# Shaping a minibinder for a bacterial COQ10 START domain protein

Our target was a bacterial coenzyme Q-binding protein COQ10 START domain-containing protein.

Target sequence: MARKLNFSGSVKADSKQVFNQIARFENYSEFIPGCSKAKLLEKNDDYEIGELTFNFFLKTYSVSSKNILTDNTINIEQIEGPFEFFKGKWSVRENESSSTDISFDAEFELPFILENLITDKVINGFCESALEAFVEKLKLKY

Starting binder: NLEEFKKELLEKLGKDYEPILDIKFIILYKKIGDEEKAKKLIKEFKEKYKDKMDPFMEEVIKELE

Predicted complex (target, then binder):
């Protein structure tokens, strides 16, 4: 059964800085909870291919994706991985208070064995943890 | 009984699925209304995996508490 995720937050940082940090796919293992490896496999003017490795309930999963970047968005689609399908979109926008709004919108389908374990609350808790780690990493960098 | 069923499932799925099955059975006991058993299993889960919980395990168990 397809699931939809709409997650958003704000960060007190320059929007270009925030976007560049999100766009550095190879750094995801430093702030994405459960992510043990992140590799940028291919990069050209049109798209990137990346691979993330996750530990999830003591199993290791690898997810590869095709990523398409604009000035302020990143569209992500699973090529190979545990989801039946996964499509996601990062959006970054400066706001009036010198902060940056971040949103992540996704549509995906979990494998059957995992469906009733992973509720919307669990997903939102994961997203909050990822945002918190992301903010911390921005502070260390700048 | 449910304990024998869990054992059969684990043998069929493989040892790698043990944490997933542990959670599925906590959810099952909550669904059938046995909150006392569910609370016991939550405590056992936290102890069994205390040094190796990943962030997803943490979020799922927190929601079940």
């Amino acid at each position: 059964m397809a699931r939809k995720l709409n997650f958003s937050g704000s960060v007190k940082a320059d929007s270009k800085q925030v976007f560049n940090q999100i766009a550095r796919f190879e750094n995801y293992s430093e702030f994405i909870p459960g992510c043990s490896k992140a590799k940028l496999l291919e990069k050209n003017d049109d798209y990137e291919i990346g691979e993330l490795t996750f530990n999830f309930f003591l199993k290791t999963y690898s997810v590869s994706s095709k990523n398409i970047l604009t000035d302020n968005t990143i569209n992500i689609e699973q090529i190979e991985g545990p989801f039946e399908f996964f499509k996601g979109k990062w959006s970054v926008r400066e706001n009036e208070s010198s902060s940056t709004d971040i949103s992540f919108d996704a549509e995906f389908e979990l494998p059957f064995i995992l469906e009733n374990l992973i509720t919307d609350k669990v997903i939102n808790g994961f997203c909050e943890s990822a945002l918190e780690a992301f903010v911390e990493k921005l502070k260390l960098k700048y | 009984n449910l304990e024998e069923f869990k054992k059969e499932l684990l043998e069929k799925l493989g040892k790698d699925y043990e944490p997933i099955l542990d959670i599925k059975f906590i959810i099952l006991y909550k669904k059938i209304g046995d909150e006392e058993k569910a609370k016991k299993l939550i405590k056992e889960f936290k102890e069994k995996y205390k040094d190796k919980m990943d962030p997803f395990m943490e979020e799922v168990i927190k929601e079940l508490e």

Every structure and binding effect here was computed rather than measured, and any could be mistaken.

## Trial 1

We began with Ile20→Asn, Ile27→Leu and Met57→Pro in the binder, and the predicted binding call was a large loss. Ile20, on helix 2, had rested against the target's Phe57, Leu114 and Leu117, while Met57, on helix 4, met target Phe57 and Leu58. Ile27 only grazed the surface.

The variant could not be placed reliably. A polar group in a greasy patch and a proline in a helix are both plausible culprits. We kept the starting design.

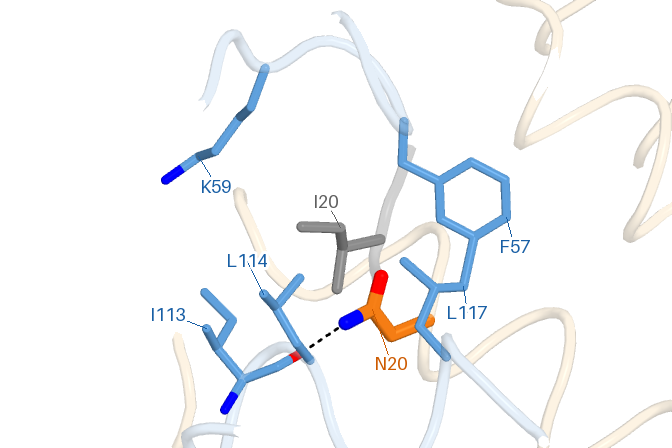
Ile20→Asn near target Phe57, Leu114 and Leu117, with the old side chain gray, the new one orange and target residues blue. Throughout, dashed lines are the polar contacts of just the one model drawn; the discussion ignores those that don't recur across predictions.

## Trial 2

With Lys24→Glu, the predicted interaction was essentially unaffected. This helix 2 lysine had hydrogen-bonded to the target's Asn116 and Ile113 backbone and leaned on Ile113 and Leu117. Glutamate retained just the Leu117 contact. Meanwhile, binder Asp16 gained a salt bridge to target Lys59, perhaps compensating. The parent sequence stayed.

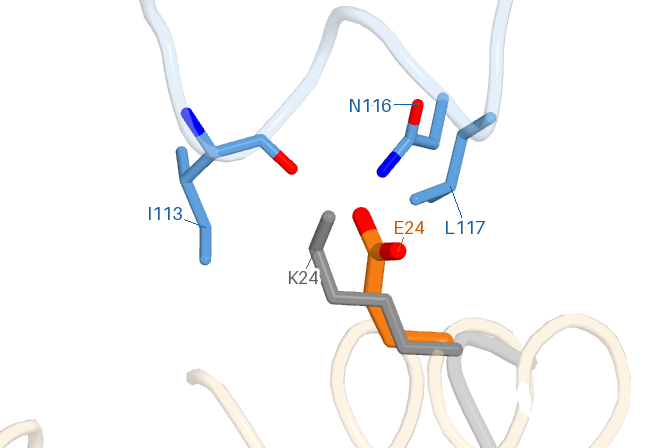
Lys24→Glu beside target Ile113, Asn116 and Leu117.

## Trial 3

Asp54→Ile, compared with the parent sequence, produced looser predicted binding. From the loop before helix 4, Asp54 had hydrogen-bonded to the backbone of target Phe57 and Leu58. An isoleucine side chain cannot do that, so a polar residue probably suits this spot better. No dependable bound structure emerged, and the mutation was dropped.

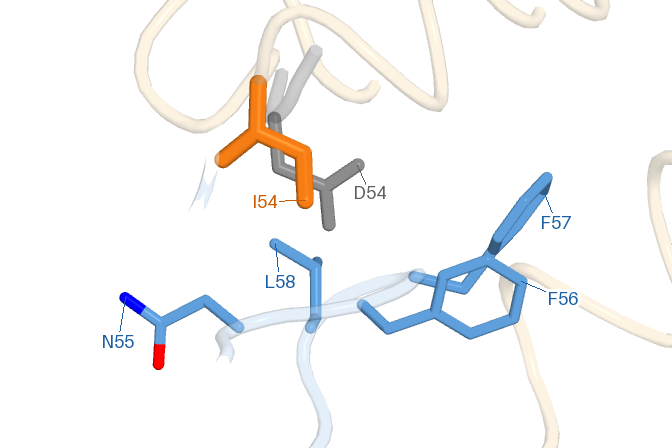
Asp54→Ile, overlaid on the earlier design's pose, near target Asn55, Phe56, Phe57 and Leu58.

## Trial 4

For Leu13→Phe, Ile20→Val, Met57→Phe and Glu59→Arg, the computed call was a loss. Leu13, on helix 1, had only brushed target Ile113, and Glu59, on helix 4, had lain against target Val122 and Gly125. Ile20 and Met57 both touched the target's Phe57, so its surroundings changed from two directions. With the variant's placement uncertain, we could blame no single mutation, and none was kept.

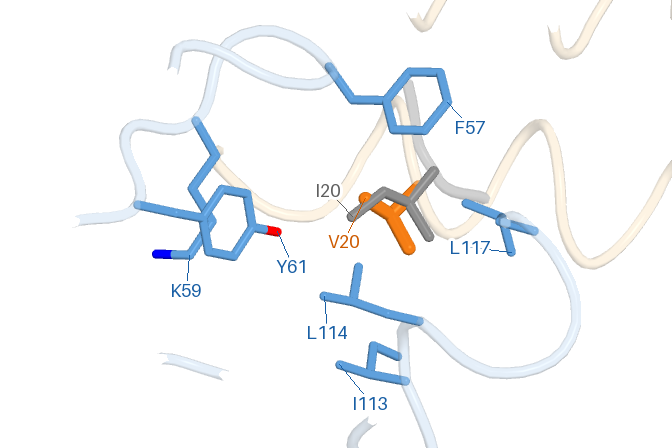
Ile20→Val among target Phe57, Ile113, Leu114 and Leu117.

## Trial 5

With Val60→Ser, the modelled interaction benefited. Valine, on helix 4, had sat against target Phe57 and Val122, whereas serine merely skimmed Phe57 and Leu117. Elsewhere, binder Asp16 formed its salt bridge with target Lys59, and binder Glu63 let go of target Thr119.

Those contacts don't really explain the gain, although a smaller side chain may have let the helix settle differently. This became the parent sequence.

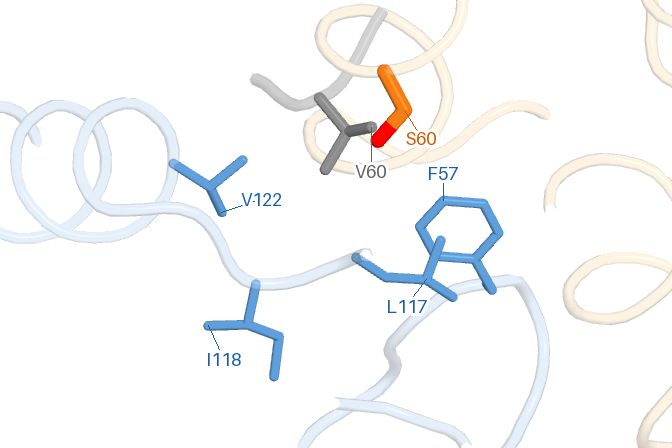
Val60→Ser near target Phe57, Leu117 and Val122.

## Trial 6

Together, Tyr17→His, Ile23→Leu, Asp54→Lys and Glu63→Val produced far looser predicted binding than the parent sequence. On helix 2, Tyr17 had contacted target Lys59 and Ile113, and Ile23 had contacted Phe57 and Leu117.

Two acids also disappeared: Asp54, with its hydrogen bonds to the target backbone, and Glu63, which had paired with target Lys121. Losing them may have mattered, but there was no trustworthy complex to inspect. We discarded the set.

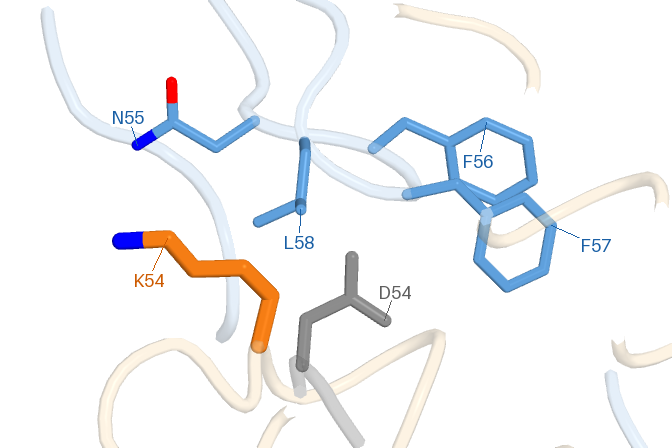
Asp54→Lys beside target Asn55, Phe56, Phe57 and Leu58.

## Trial 7

The predicted call for Leu13→Tyr, Ile23→Ala and Glu59→Asp was a gain. Tyr13 made firm contact with target Ile113, which leucine had scarcely reached. Ala23 kept target Phe57 but gave up Leu117, and Asp59 had no persistent partner. Binder Ser60 also closed in on Phe57.

Perhaps the larger ring filled a gap at the edge while alanine made room in the middle, though neither was tested alone. All three went forward.

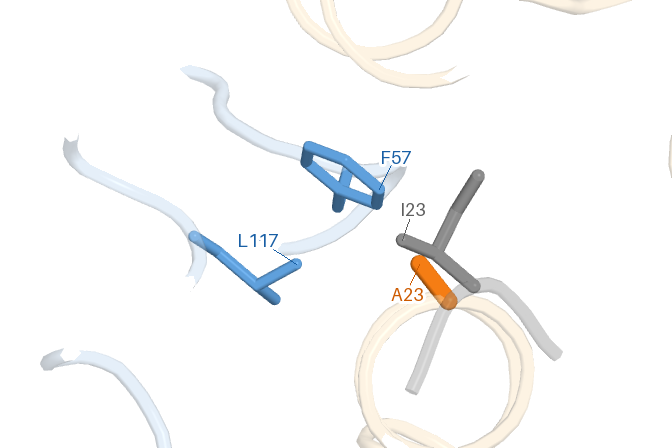
Ile23→Ala facing target Phe57 and Leu117.

## Trial 8

With Lys6→Phe, Ile27→Val, Lys62→Glu and Leu64→Tyr, the interaction was predicted to benefit. Two previously idle positions on helix 4 joined in. Glu62 formed a salt bridge with target Lys121, and Tyr64 lay against target Asn116, hydrogen-bonding to its backbone. Val27 preserved an existing Asn116 contact, while position 6 stayed out of the interface.

The new polar contacts are a reasonable explanation, even though binder Asp54 lost its backbone hydrogen bonds. These four mutations entered the parent sequence.

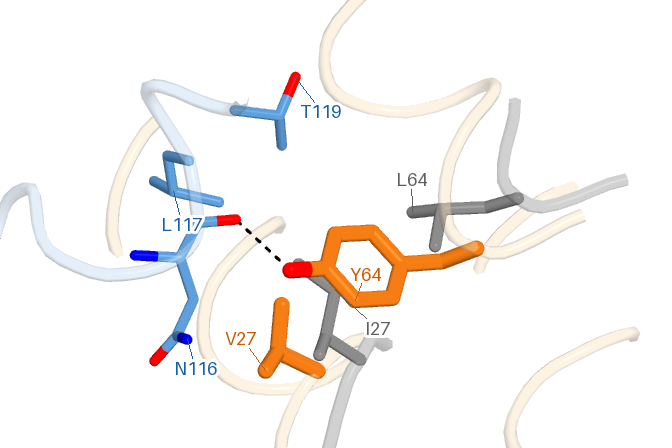
Ile27→Val and Leu64→Tyr around target Asn116, Leu117 and Thr119.

## Trial 9

Pro19→Asp, Ile20→Met and Glu63→Asp gave looser computed binding than the parent sequence. Met20 reached farther than isoleucine, adding target Tyr61 and Leu117, and Asp63 gained a hydrogen bond to target Thr119.

But Asp19, on helix 2, lost proline's contact with target Leu58 and put a charge beside Phe57. The salt bridge from binder Asp16 vanished too. Those costs may have outweighed the additions, and the set was dropped.

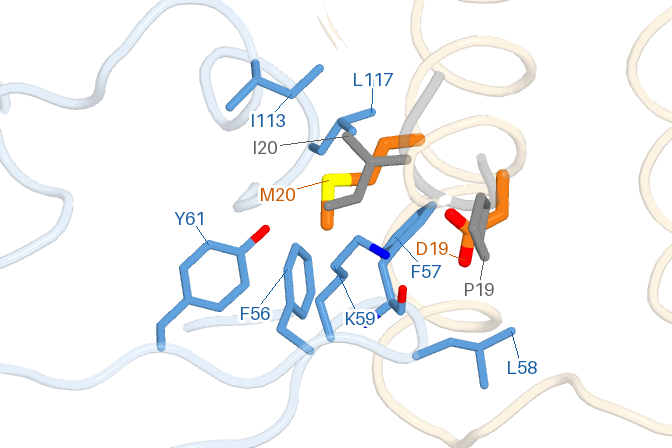
Ile20→Met and Pro19→Asp near target Phe57, Leu58, Lys59 and Tyr61.

## Trial 10

For Ile20→Val, Asp51→Gly and Phe56→Gly, the predicted call was no real change. Val20 still met target Phe57 and Ile113, trading Lys59 for Leu117, and loop position 51 remained unengaged.

The binder's Phe56, on helix 4, had nestled against the target's Pro33, Phe56 and Phe126, and glycine surrendered nearly all of that. Binder Asp54 regained its backbone hydrogen bonds, possibly making up the difference. We kept the parent sequence.

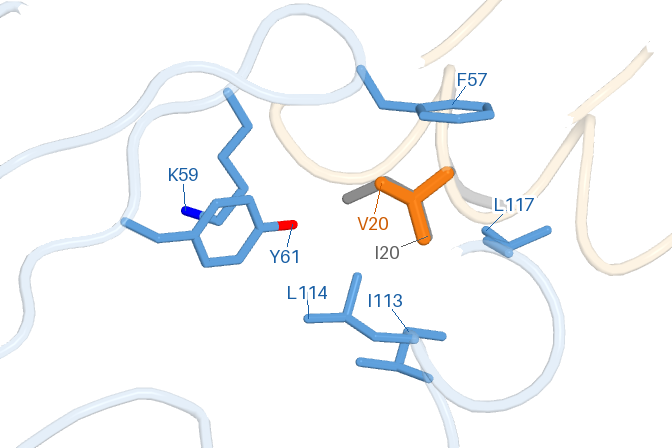
Ile20→Val near target Phe57, Ile113 and Leu117.

## Trial 11

Leu21→Ile left the modelled interaction about where it was. Either side chain at this helix 2 position only grazed target Ile113, so moving the branch point presumably mattered little. Leu21 stayed.

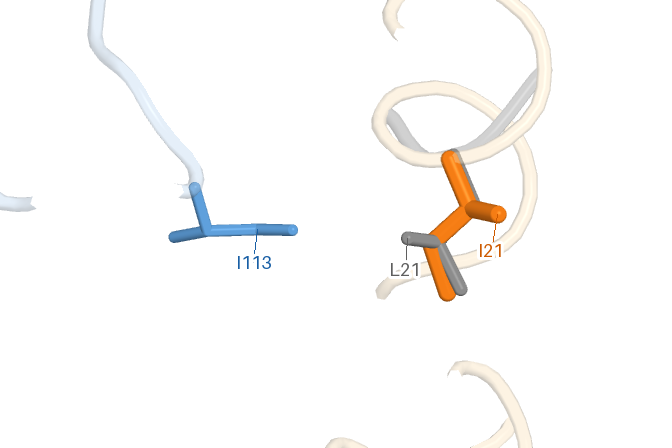
Leu21→Ile beside target Ile113.

## Trial 12

Ala23→Gly, Phe45→Tyr, Tyr49→Phe and Tyr64→Phe, set against the parent sequence, produced looser predicted binding. Gly23 lost target Phe57 and kept only a faint touch on Leu117. On helix 3, Tyr45 loosened its hold on Phe57, while Phe49 still met target Leu58. Without its hydroxyl, Phe64 could not hydrogen-bond to the target's Asn116 backbone.

Thinner packing and the missing bond could both have contributed, as could glycine's poor fit in helices. Nothing was carried forward.

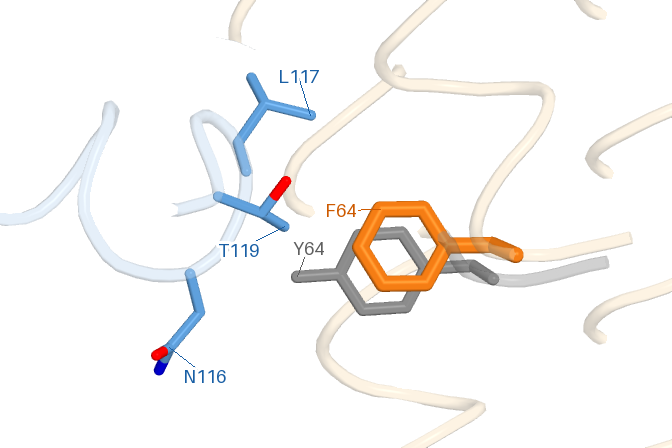
Tyr64→Phe near target Asn116, Leu117 and Thr119.

## Trial 13

The computed call for Leu21→Ile, Asp54→Glu and Phe56→Gly was roughly no change. Ile21 again only brushed target Ile113, and Gly56 gave up the ring's contacts with target Pro33 and Phe126. Glu54 hydrogen-bonded to the backbone of target Phe57 and Leu58, which the parent's aspartate no longer did.

So both times the ring was removed, an acid at position 54 engaged that backbone, suggesting a trade. The parent sequence stood.

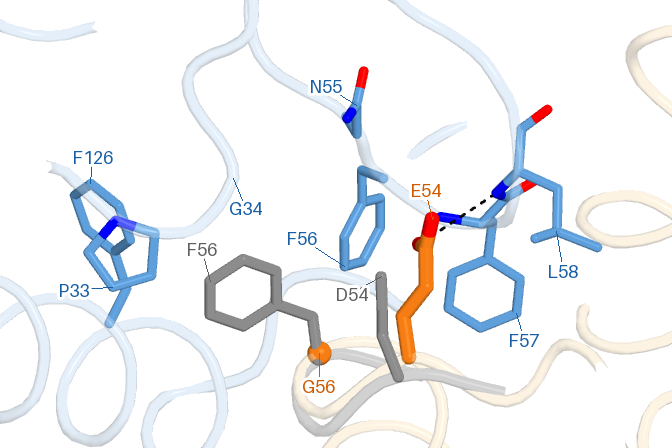
Phe56→Gly and Asp54→Glu near target Pro33, Phe56, Phe57, Leu58 and Phe126.

## Trial 14

With Lys24→Gln, Glu62→Lys and Tyr64→Phe, the predicted interaction suffered greatly. Lys24 had been hydrogen-bonding to the backbone of target Phe112 and Glu115, and glutamine bonded to that of Ile113 instead. Lys62 abandoned the salt bridge with target Lys121, and Phe64 lost the hydrogen bond to Asn116, shifting onto Leu117.

Since position 24 had tolerated glutamate earlier, we might suspect the helix 4 mutations, though that was in a different parent sequence. We kept none of them.

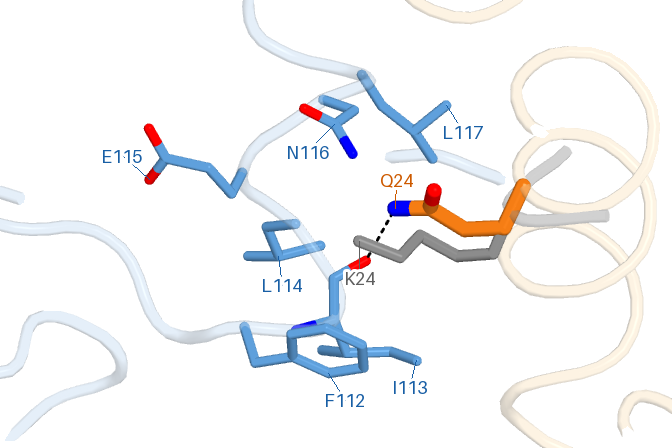
Lys24→Gln beside target Phe112, Ile113, Glu115 and Leu117.

## Trial 15

Asp16→Leu alone produced looser predicted binding than the parent sequence. The aspartate, on helix 2, had formed a salt bridge with target Lys59, and leucine found no lasting partner. Nearby, binder Pro19 lost target Phe57 and Ile20 lost Lys59. The charge pair therefore probably helped seat this end of the helix, and Asp16 stayed.

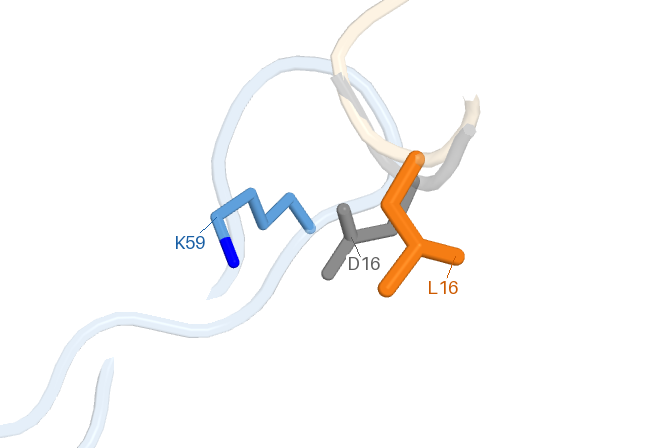
Asp16→Leu opposite target Lys59.

## Trial 16

For Asp16→Gly, Ile20→Trp, Lys31→Ser and Lys52→Arg, the predicted call was a large loss. Tryptophan spread widely, adding target Phe56, Leu114, Leu117 and Ile118 and a hydrogen bond to Tyr61. Arg52, in the loop, maintained the contact with target Leu58.

However, Gly16 forfeited the salt bridge to target Lys59, and Ser31 lost helix 2's hydrogen bond to Asn116. Those losses, or crowding by the large ring, may explain the result. The set was dropped.

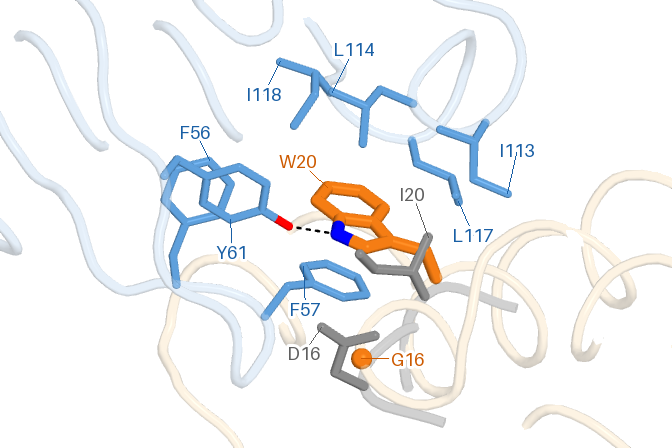
Ile20→Trp and Asp16→Gly, with target Phe56, Phe57, Tyr61, Ile113 and Leu117.

## The resulting design

The best design came from trial 8 and carried Lys6→Phe, Leu13→Tyr, Ile23→Ala, Ile27→Val, Glu59→Asp, Val60→Ser, Lys62→Glu and Leu64→Tyr. It was predicted to bind far better than the start, with a confidently modelled interface.

Final binder: NLEEFFKELLEKYGKDYEPILDAKFIVLYKKIGDEEKAKKLIKEFKEKYKDKMDPFMEDSIEEYE

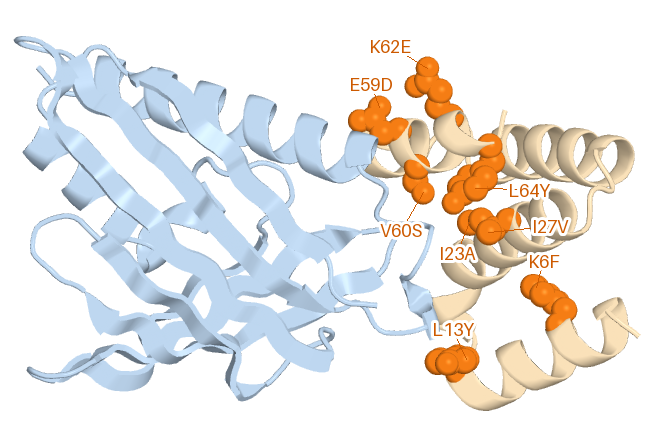
The final complex, with the target pale blue, the binder pale orange and side chains that differ from the start as orange spheres.

## What this target wants

The predictions favored a largely nonpolar cradle for the target's Phe57 and Leu58, built from binder Pro19, Ile20, Ala23, Phe45, Tyr49, Met57 and Ile61, with Tyr13 and Tyr17 covering target Ile113. Position 20 fared best with isoleucine or valine. Small residues suited positions 23 and 60, where serine gave the only gain traced to a single mutation and ultimately hydrogen-bonded to the target's Leu117 backbone.

Around that center, they favored acids at binder positions 16 and 62, facing target Lys59 and Lys121, and hydrogen-bond donors toward target Asn116, namely Tyr64 and Lys31. An acid also suited position 54. Binder Phe56 seemed dispensable when that acid engaged the target backbone.

The clearest mutations to avoid were Asp16→Leu and Asp54→Ile, each predicted to weaken binding alone. Longer or bulkier residues at 20, replacements for Met57, glycine at 23 and phenylalanine at 64 appeared only in losing combinations, so those warnings are less certain. Simply touching more of the target was no guarantee of better predicted binding.